# Side-chain swaps in a nanobody against an archaeal PUA-like domain

The target was an archaeal rRNA small subunit methyltransferase F RNA-binding PUA-like domain-containing protein.

Target sequence: MQKLKILNTREKRNILDSLKQIYDFNDKLDGVLFLSSKQKLFLLTGGFDVIEKGEERQLRIDKAGLYIGKVMPDGIRLSVEGSQLIGPSAKKNILEISDEQVEPWVKGEDLELNESQQGGYYLVKHKKDFLGCTRIVRGTAQNLISKNRRIKTLNI

Starting nanobody, numbered sequentially rather than by an antibody scheme: QVQLQESGGGLVAAGGSLRLSCAASGNAKNLKLMGWYRQAPGKERELVASISDDGSTNYADSVKGRFTISRDNAKNTVYLAMASLKPEDTAVYYCAASMIYFGSSGVADEKNYAYWGQGTQVTVSS

Here is the predicted structure of the unmutated complex.
């Protein structure tokens, strides 16, 4: 298992402050937040065990924690599951996509936007469904779902 | 989005003092980490000082006792008070900030900072 850090009350508040600032999300996240060494954020509402091996404590999770996103210095790159958790209570930075955009999006393609859009993180929504998170750069909604840790030098 | 604007640079004699300011604008209300980097000609950019939203500070060894970082959260502004300046302090000074920081990784790692200013020149004459 990856070594996971349990977030304390201050660290959990920092995550909630980020979600409020970006998405105007004002609800609670019920459960325990864990952070991996690769900055992946998990929410666990089920049971878990702490297993001690010598001087180290390790976490055994009976059910997989919900992967909600990757922590970045400018926010959280929400996963699809994270967007479904956060989105219903979010009040800003929501990119509504058309019927025609859904298939390219779920297949991992970027979307070209027709109008000027302020850059930054957005929840991607189609009708009532949240389909993950994008970073909008120069009129392109970047698809972060399938290659969330890939660094691209050719971004425009 | 967050924009950072430095001010307060200039030319000063050795032993003198300067105070740099960096104002954060845009969506800047709760920046968790703010700091100052500097880059002298021909050198890599290095952390000078950082300050978290809880007031915890970190300083490069080369500036400890001479430089003081502070912040005014109401104004979203970070300051660097520089005293006993030396010619080797000559550099372009950059303000940097991040929205999220937990304090467990190396604070000097530039990957911890999402936002950067354009820089302000500090020149210390001998």
């Amino acid at each position: 298992m990856q070594k996971l850090k349990i977030l304390n009350t201050r660290e959990k508040r920092n995550i909630l402050d980020s979600l409020k600032q970006i998405y105007d999300f004002n609800d609670k996240l019920d459960g325990v937040l864990f952070l991996s060494s690769k900055q992946k954020l998990f929410l666990l509402t089920g049971g878990f065990d702490v297993i001690e091996k010598g001087e180290e404590r390790q976490l055994r999770i009976d059910k997989a924690g919900l992967y909600i996103g990757k922590v970045m210095p400018d926010g959280i790159r929400l996963s699809v599951e994270g967007s479904q958790l956060i989105g219903p209570s979010a009040k800003k930075n929501i990119l509504e996509i058309s019927d025609e955009q859904v298939e390219p999006w779920v297949k991992g393609e970027d979307l070209e936007l027709n109008e000027s859009q302020q850059g930054g993180y957005y929840l991607v929504k189609h009708k009532k469904d949240f389909l993950g998170c994008t970073r909008i750069v120069r009129g392109t909604a970047q698809n972060l779902i399938s290659k969330n840790r890939r660094i691209k030098t050719l971004n425009i | 989005q967050v924009q950072l604007q430095e001010s307060g640079g200039g030319l000063v004699a050795a032993g003198g003092s300067l105070r740099l300011s960096c104002a954060a604008s845009g969506n800047a209300k709760n920046l968790k980490l703010m700091g100052w980097y500097r880059q002298a000609p021909g050198k890599e950019r290095e952390l000078v000082a950082s300050i978290s939203d809880d007031g915890s500070t970190n300083y490069a060894d080369s500036v400890k006792g001479r430089f003081t970082i502070s912040r005014d959260n109401a104004k979203n502004t970070v300051y660097l008070a520089m005293a006993s300046l030396k010619p080797e302090d000559t550099a372009v000074y950059y303000c940097a900030a991040s929205m999220i920081y937990f304090g467990s990784s190396g604070v000097a790692d530039e990957k911890n900072y999402a936002y950067w200013g354009q820089g302000t020149q500090v020149t210390v004459s001998s």

Every structure here was computed, and every verdict on binding is a prediction drawn from a modelled interface, not a measurement.

## 1. I100W

With I100W, the binder was expected to bind far less tightly than the starting design. In the binder's CDR3, Ile100 had nestled against target Ser18, Val71 and Gly75 while forming a backbone-to-backbone hydrogen bond with target Pro73. Tryptophan yielded no reliable binding pose, which suggested that its double ring was too large for the site. Isoleucine stayed.

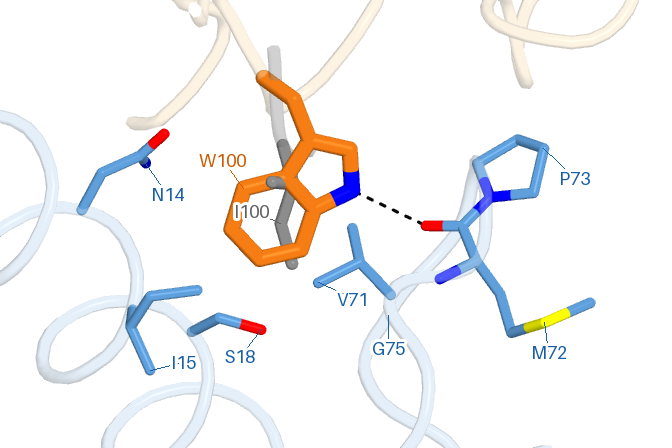
I100W near target Ser18, Val71, Pro73 and Gly75, with the old side chain gray, the new one orange and target residues blue. Each close-up shows one of several predicted models, with close polar atoms joined by dashes; some don't hold up in repeat predictions, and the text doesn't count them.

## 2. S98A

The S98A variant was likely to bind the target more avidly than the running best. Both residues at this CDR3 position rested on target Pro73, but a methyl group plausibly suited the nonpolar ring better than a hydroxyl did. Binder Tyr115 also gained a hydrogen bond to the backbone of target Asp74. The swap was carried forward.

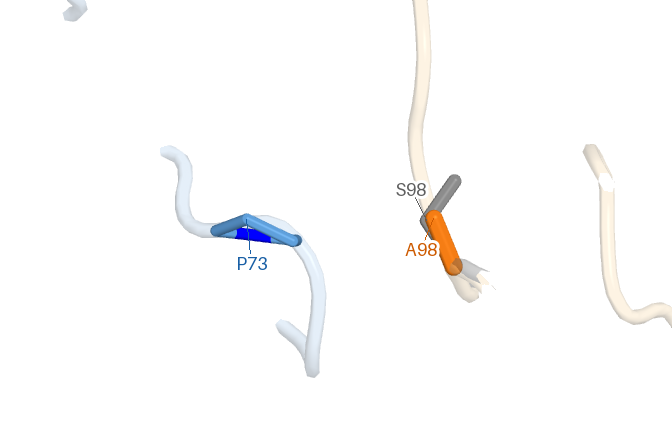
S98A beside target Pro73.

## 3. F102L

Against the running best, F102L was predicted to make the nanobody a better binder. In CDR3, Phe102 had touched target Glu11, Asn14, Ile15 and Leu35, whereas leucine reached only Glu11 and Asn14. The backbone of binder Lys29 gained a hydrogen bond to target Gln21, and binder Tyr115 lost its recent one. These contacts did not readily explain the gain. Leucine was kept.

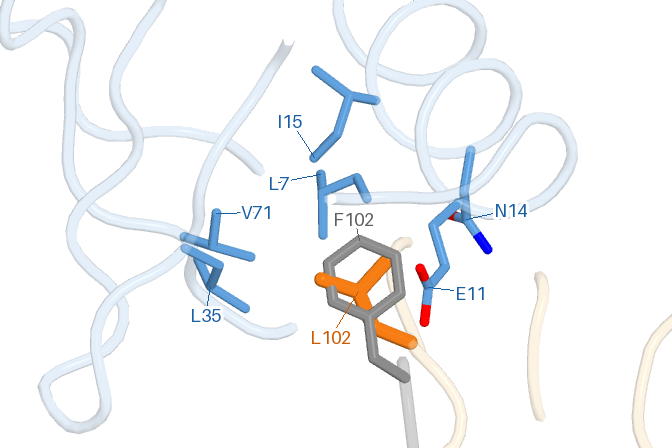
F102L among target Glu11, Asn14, Ile15 and Leu35.

## 4. A28Y

Adding A28Y was expected to leave binding about the same. In CDR1, Ala28 had only grazed target Gln21; tyrosine lay against target Gln21 and Ile22 and hydrogen-bonded to target Asn93. However, binder Asn27 lost its own packing and hydrogen bonds with Gln21, so gains and losses may have cancelled. The swap was not adopted.

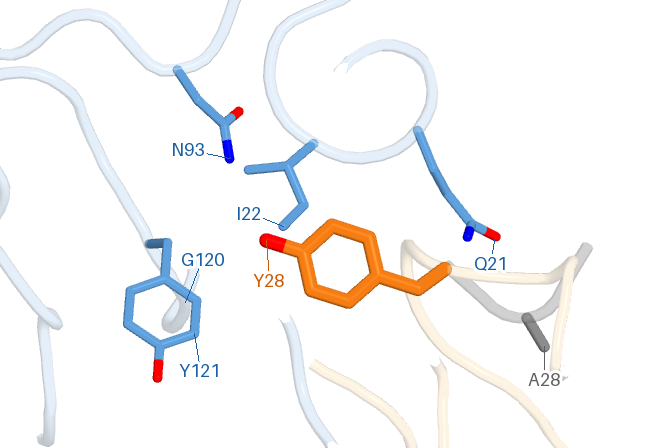
A28Y near target Gln21, Ile22 and Asn93.

## 5. I100E

When the binder underwent I100E, its complex was predicted to form far less readily. No dependable pose emerged to compare with isoleucine's fit against target Ser18, Val71 and Gly75. Burying a carboxylate without a compensating charge is costly, and this largely nonpolar site probably could not repay that cost. Ile100 remained.

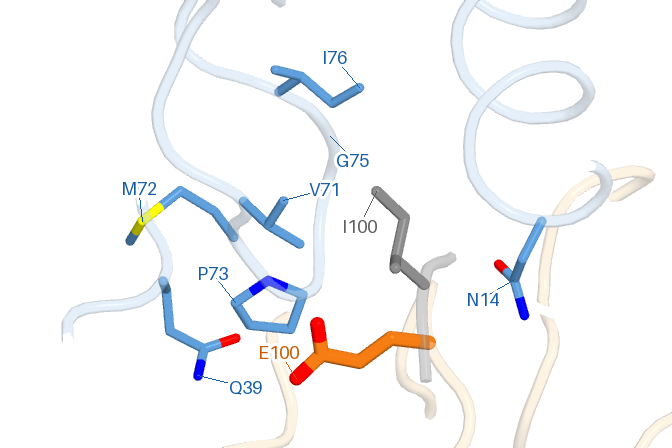
I100E laid onto the earlier design's pose, near target Val71, Pro73, Gly75 and Ile76.

## 6. K32N and I100Y

The binder was changed by K32N and I100Y, and the computed result was severe impairment. Lys32 in CDR1 had touched target Asn14 and formed a salt bridge with target Asp17, which neutral asparagine could not reproduce. Tyrosine put a bulky ring where binder Ile100 had met target Val71. The variant could not be placed reliably, echoing I100W, although the pairing prevented blaming either swap alone. Both were dropped.

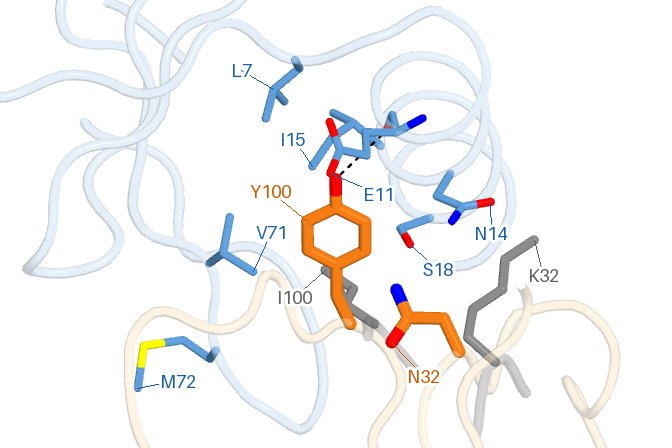
I100Y and K32N with target Asn14, Ile15, Ser18 and Val71.

## 7. A28T

With A28T, the binder was expected to bind less tightly. Threonine, like alanine, merely brushed target Gln21, but binder Asn27 and Lys29 each lost hydrogen bonding to that residue. The branched side chain may have disturbed CDR1. New hydrogen bonds from binder Leu102 to target Lys5 and from binder Ser104 to target Gln39 apparently did not compensate, and alanine stayed.

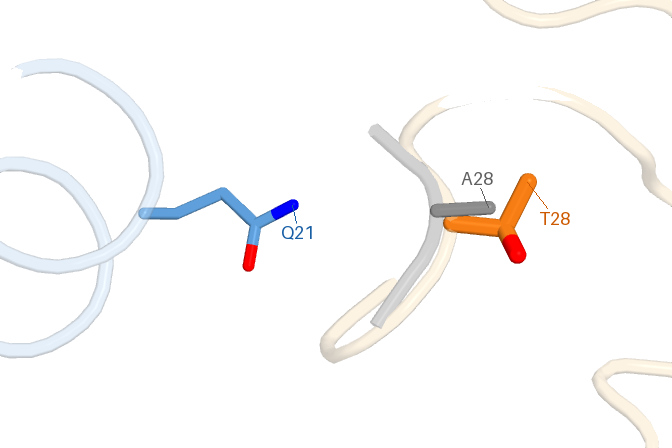
A28T beside target Gln21.

## 8. Y101W

The Y101W variant was likely to bind about as well as the running best. Tyr101 in CDR3 had hydrogen-bonded to target Asn14 through its backbone. Tryptophan only skimmed Asn14, while binder Ala98 settled against target Pro73. Neither ring seemed to contribute much directly, and tyrosine was retained.

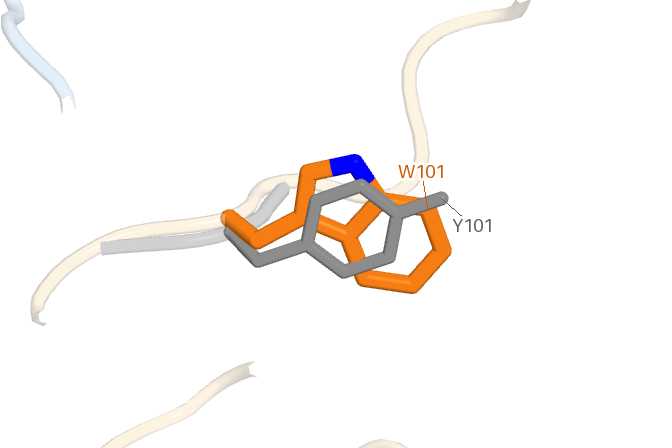
Y101W, with no target residue close enough to be drawn.

## 9. K32Q and K111G

Against the running best, K32Q with K111G was predicted to yield a better binder. Gln32 gave up lysine's salt bridge to target Asp17 but hydrogen-bonded to both the backbone and side chain of target Asn14, a role suited to an amide that can donate and accept. Position 111 in CDR3 had only slight contact with target Pro73 before and after.

Elsewhere, binder Ala98 gained packing against Pro73, binder Leu102 traded target Asn14 for Ile15, and the backbone of binder Gly103 gained a hydrogen bond to target Arg10. Neither swap was tested alone, so the credit could not be divided. Both were carried forward.

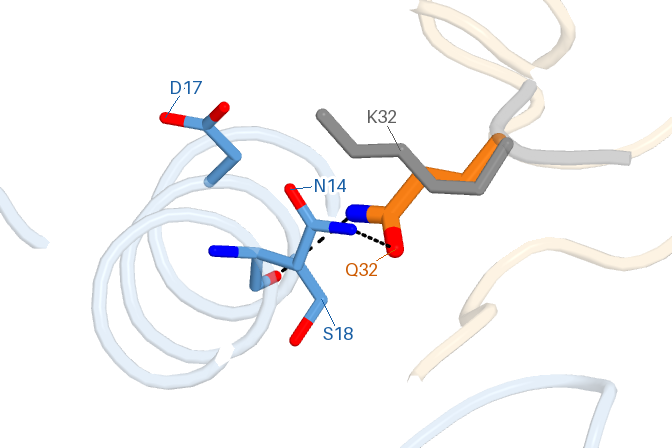
K32Q near target Asn14, Asp17 and Ser18.

## 10. S105Y

Adding S105Y was expected to make binding much weaker. Neither serine nor tyrosine at this CDR3 position made lasting contact with the target, yet the bond from binder Gly103 to target Arg10 disappeared. The larger residue may have reshaped the loop, though the contacts hardly explained so large a drop. Serine stayed.

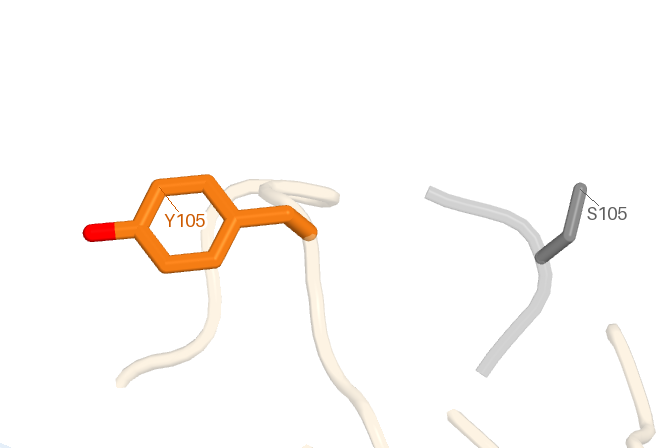
S105Y, with the old binder laid onto the new pose and no target residue close enough to be drawn.

## 11. A28S and Y101R

When the binder underwent A28S and Y101R, its complex was predicted to form far less readily. Ser28 lost alanine's light touch on target Gln21. Arg101 kept the backbone bond to target Asn14 but brought positive charge close to target Arg10. Binder Asp53 lost its salt bridge to Arg10, binder Ile100 lost its backbone bond to target Pro73, and binder Gln32 shifted a hydrogen bond from target Asn14 to Ser18. Repulsion was a plausible contributor, but it was not isolated. Neither swap was kept.

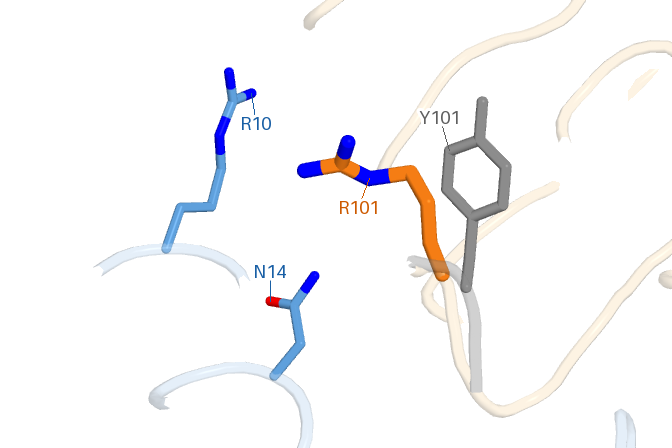
Y101R near target Arg10 and Asn14.

## 12. K29E

The binder was changed by K29E, with no net effect on predicted binding. Both side chains at this CDR1 position scarcely reached target Gln21, and no other contacts changed. Reversing a charge probably mattered little at the rim of the interface. The running best kept lysine.

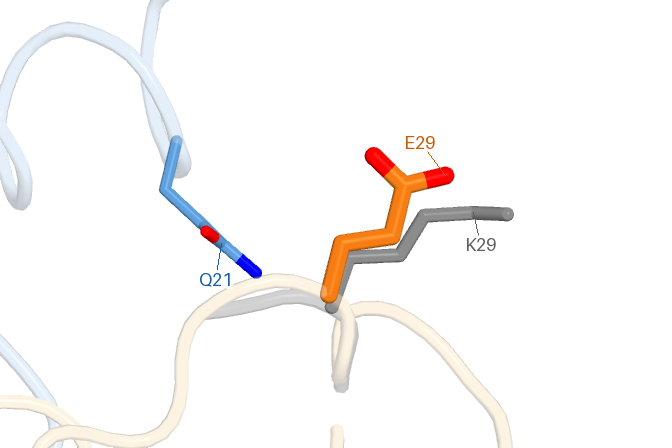
K29E beside target Gln21.

## 13. Y113R

With Y113R, the binder was expected to bind far less tightly. Tyr113 in CDR3 had made only glancing contact with target Pro73, yet arginine left no trustworthy pose. Direct contacts did not explain this; the aromatic ring may have supported the loop's shape. The swap was discarded.

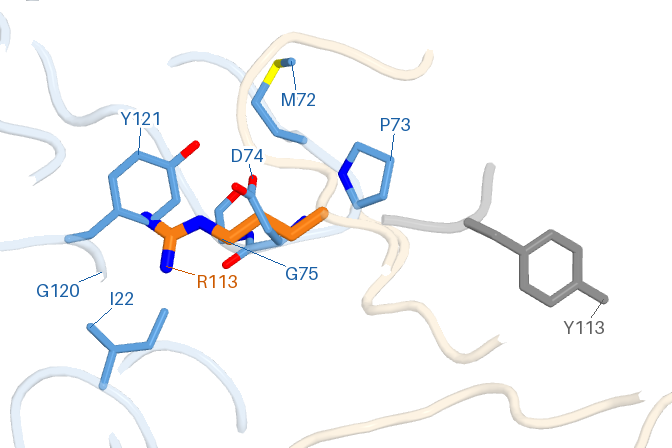
Y113R laid onto the earlier design's pose, near target Met72, Pro73 and Asp74.

## 14. A114P

The A114P variant was likely to bind much less avidly than the running best. Proline preserved alanine's packing against target Pro73 and Asp74, but binder Ala98 came away from Pro73 and binder Gly103 lost its bond to target Arg10. Proline restricts the backbone and lacks an amide hydrogen, so it may have distorted CDR3 from its base. Alanine remained.

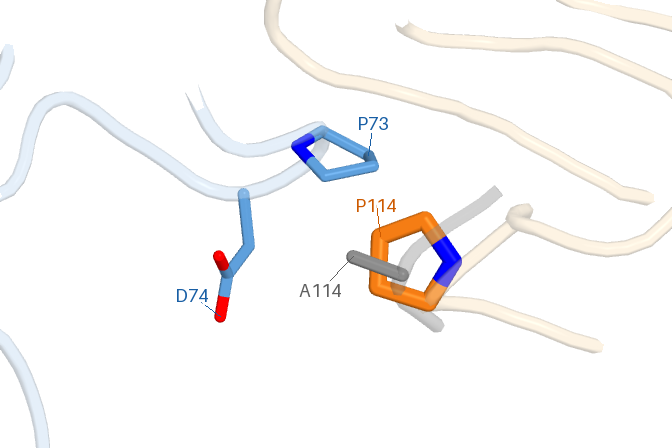
A114P beside target Pro73 and Asp74.

## 15. Q32A and A98S

Against the running best, Q32A with A98S was predicted to give a poorer binder. Ala32 lost glutamine's hydrogen bonds to target Asn14, and Ser98 exchanged packing on target Pro73 for a hydrogen bond to its backbone. Binder Asp54 and Met99 gained contacts, but binder Leu102 left target Ile15 and binder Gly103 lost target Arg10. The result agreed with the earlier preference for Ala98, although either swap could have contributed. Both were dropped.

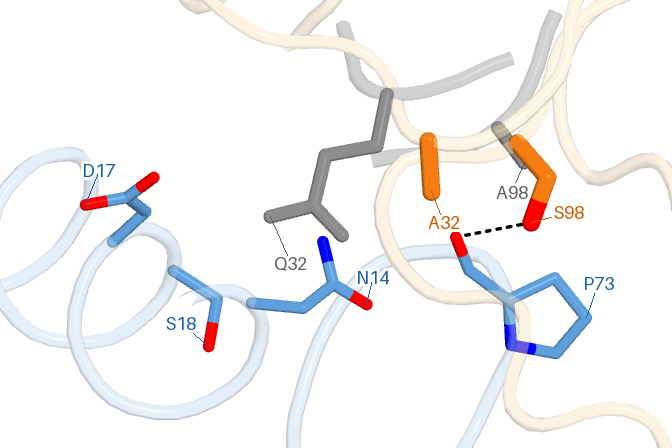
Q32A and A98S with target Asn14, Asp17, Ser18 and Pro73.

## 16. N30Q and D54E

Adding N30Q and D54E was expected to make binding weaker. In CDR1, Gln30 made a backbone hydrogen bond to target Gln21, which asparagine had only grazed. In CDR2, Glu54 kept the salt bridge to target Arg10 and added packing, but binder Asp53 and Gly103 lost their links to that arginine. The longer acid may have displaced these partners, though its effect was not tested separately. Neither swap was adopted.

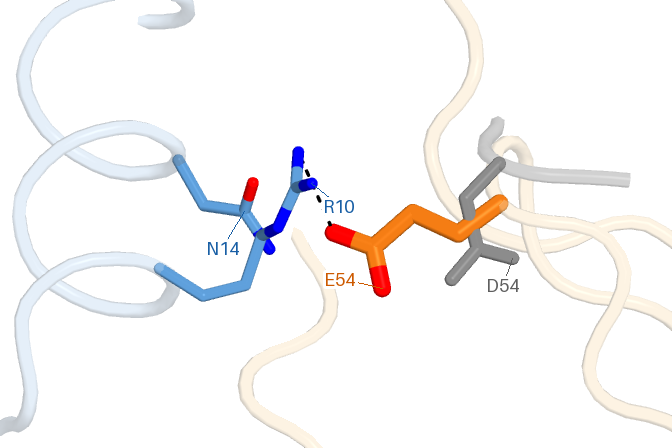
D54E near target Arg10 and Asn14.

## What the predictions favored

The overall best was variant 9, which carried K32Q, S98A, F102L and K111G and was predicted to bind far better than the starting design.

Its sequence: QVQLQESGGGLVAAGGSLRLSCAASGNAKNLQLMGWYRQAPGKERELVASISDDGSTNYADSVKGRFTISRDNAKNTVYLAMASLKPEDTAVYYCAAAMIYLGSSGVADEGNYAYWGQGTQVTVSS

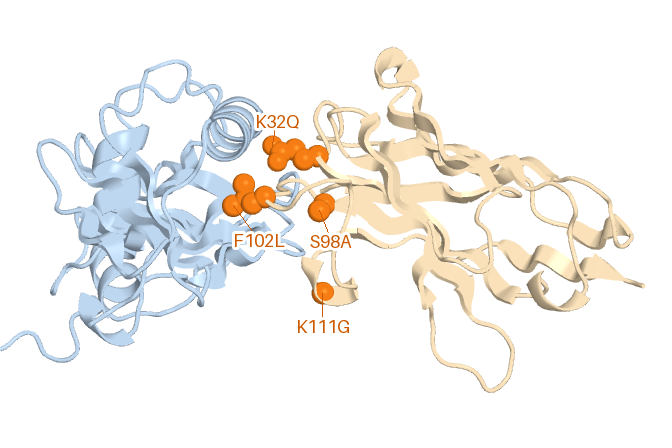
The whole final complex, with the target pale blue, the binder pale orange and side chains that differ from the start as orange spheres.

The predictions favored a largely nonpolar CDR3 surface around target Pro73. Binder Met99 and Ile100 hydrogen-bonded to its backbone, while binder Ala98, Ala114 and Tyr115 covered the Pro73–Asp74 loop. Isoleucine was preferred at binder position 100 over a bulky ring or an acid, alanine over serine at 98, and leucine over phenylalanine at 102.

Along the target helix, the favored design supplied polar partners. The amides of binder Asn27 and Gln32 met target Gln21 and Asn14, respectively, while binder Asp53, Asp54 and the Gly103 backbone held target Arg10. Every variant that lost one of these links to Arg10 was predicted to bind worse, and positive charge nearby looked risky.

The predictions also argued against Thr28, Tyr105, Arg113 and Pro114 in the binder. Several of these replaced residues with little or no target contact, so a position that contributed little directly was not necessarily free to change.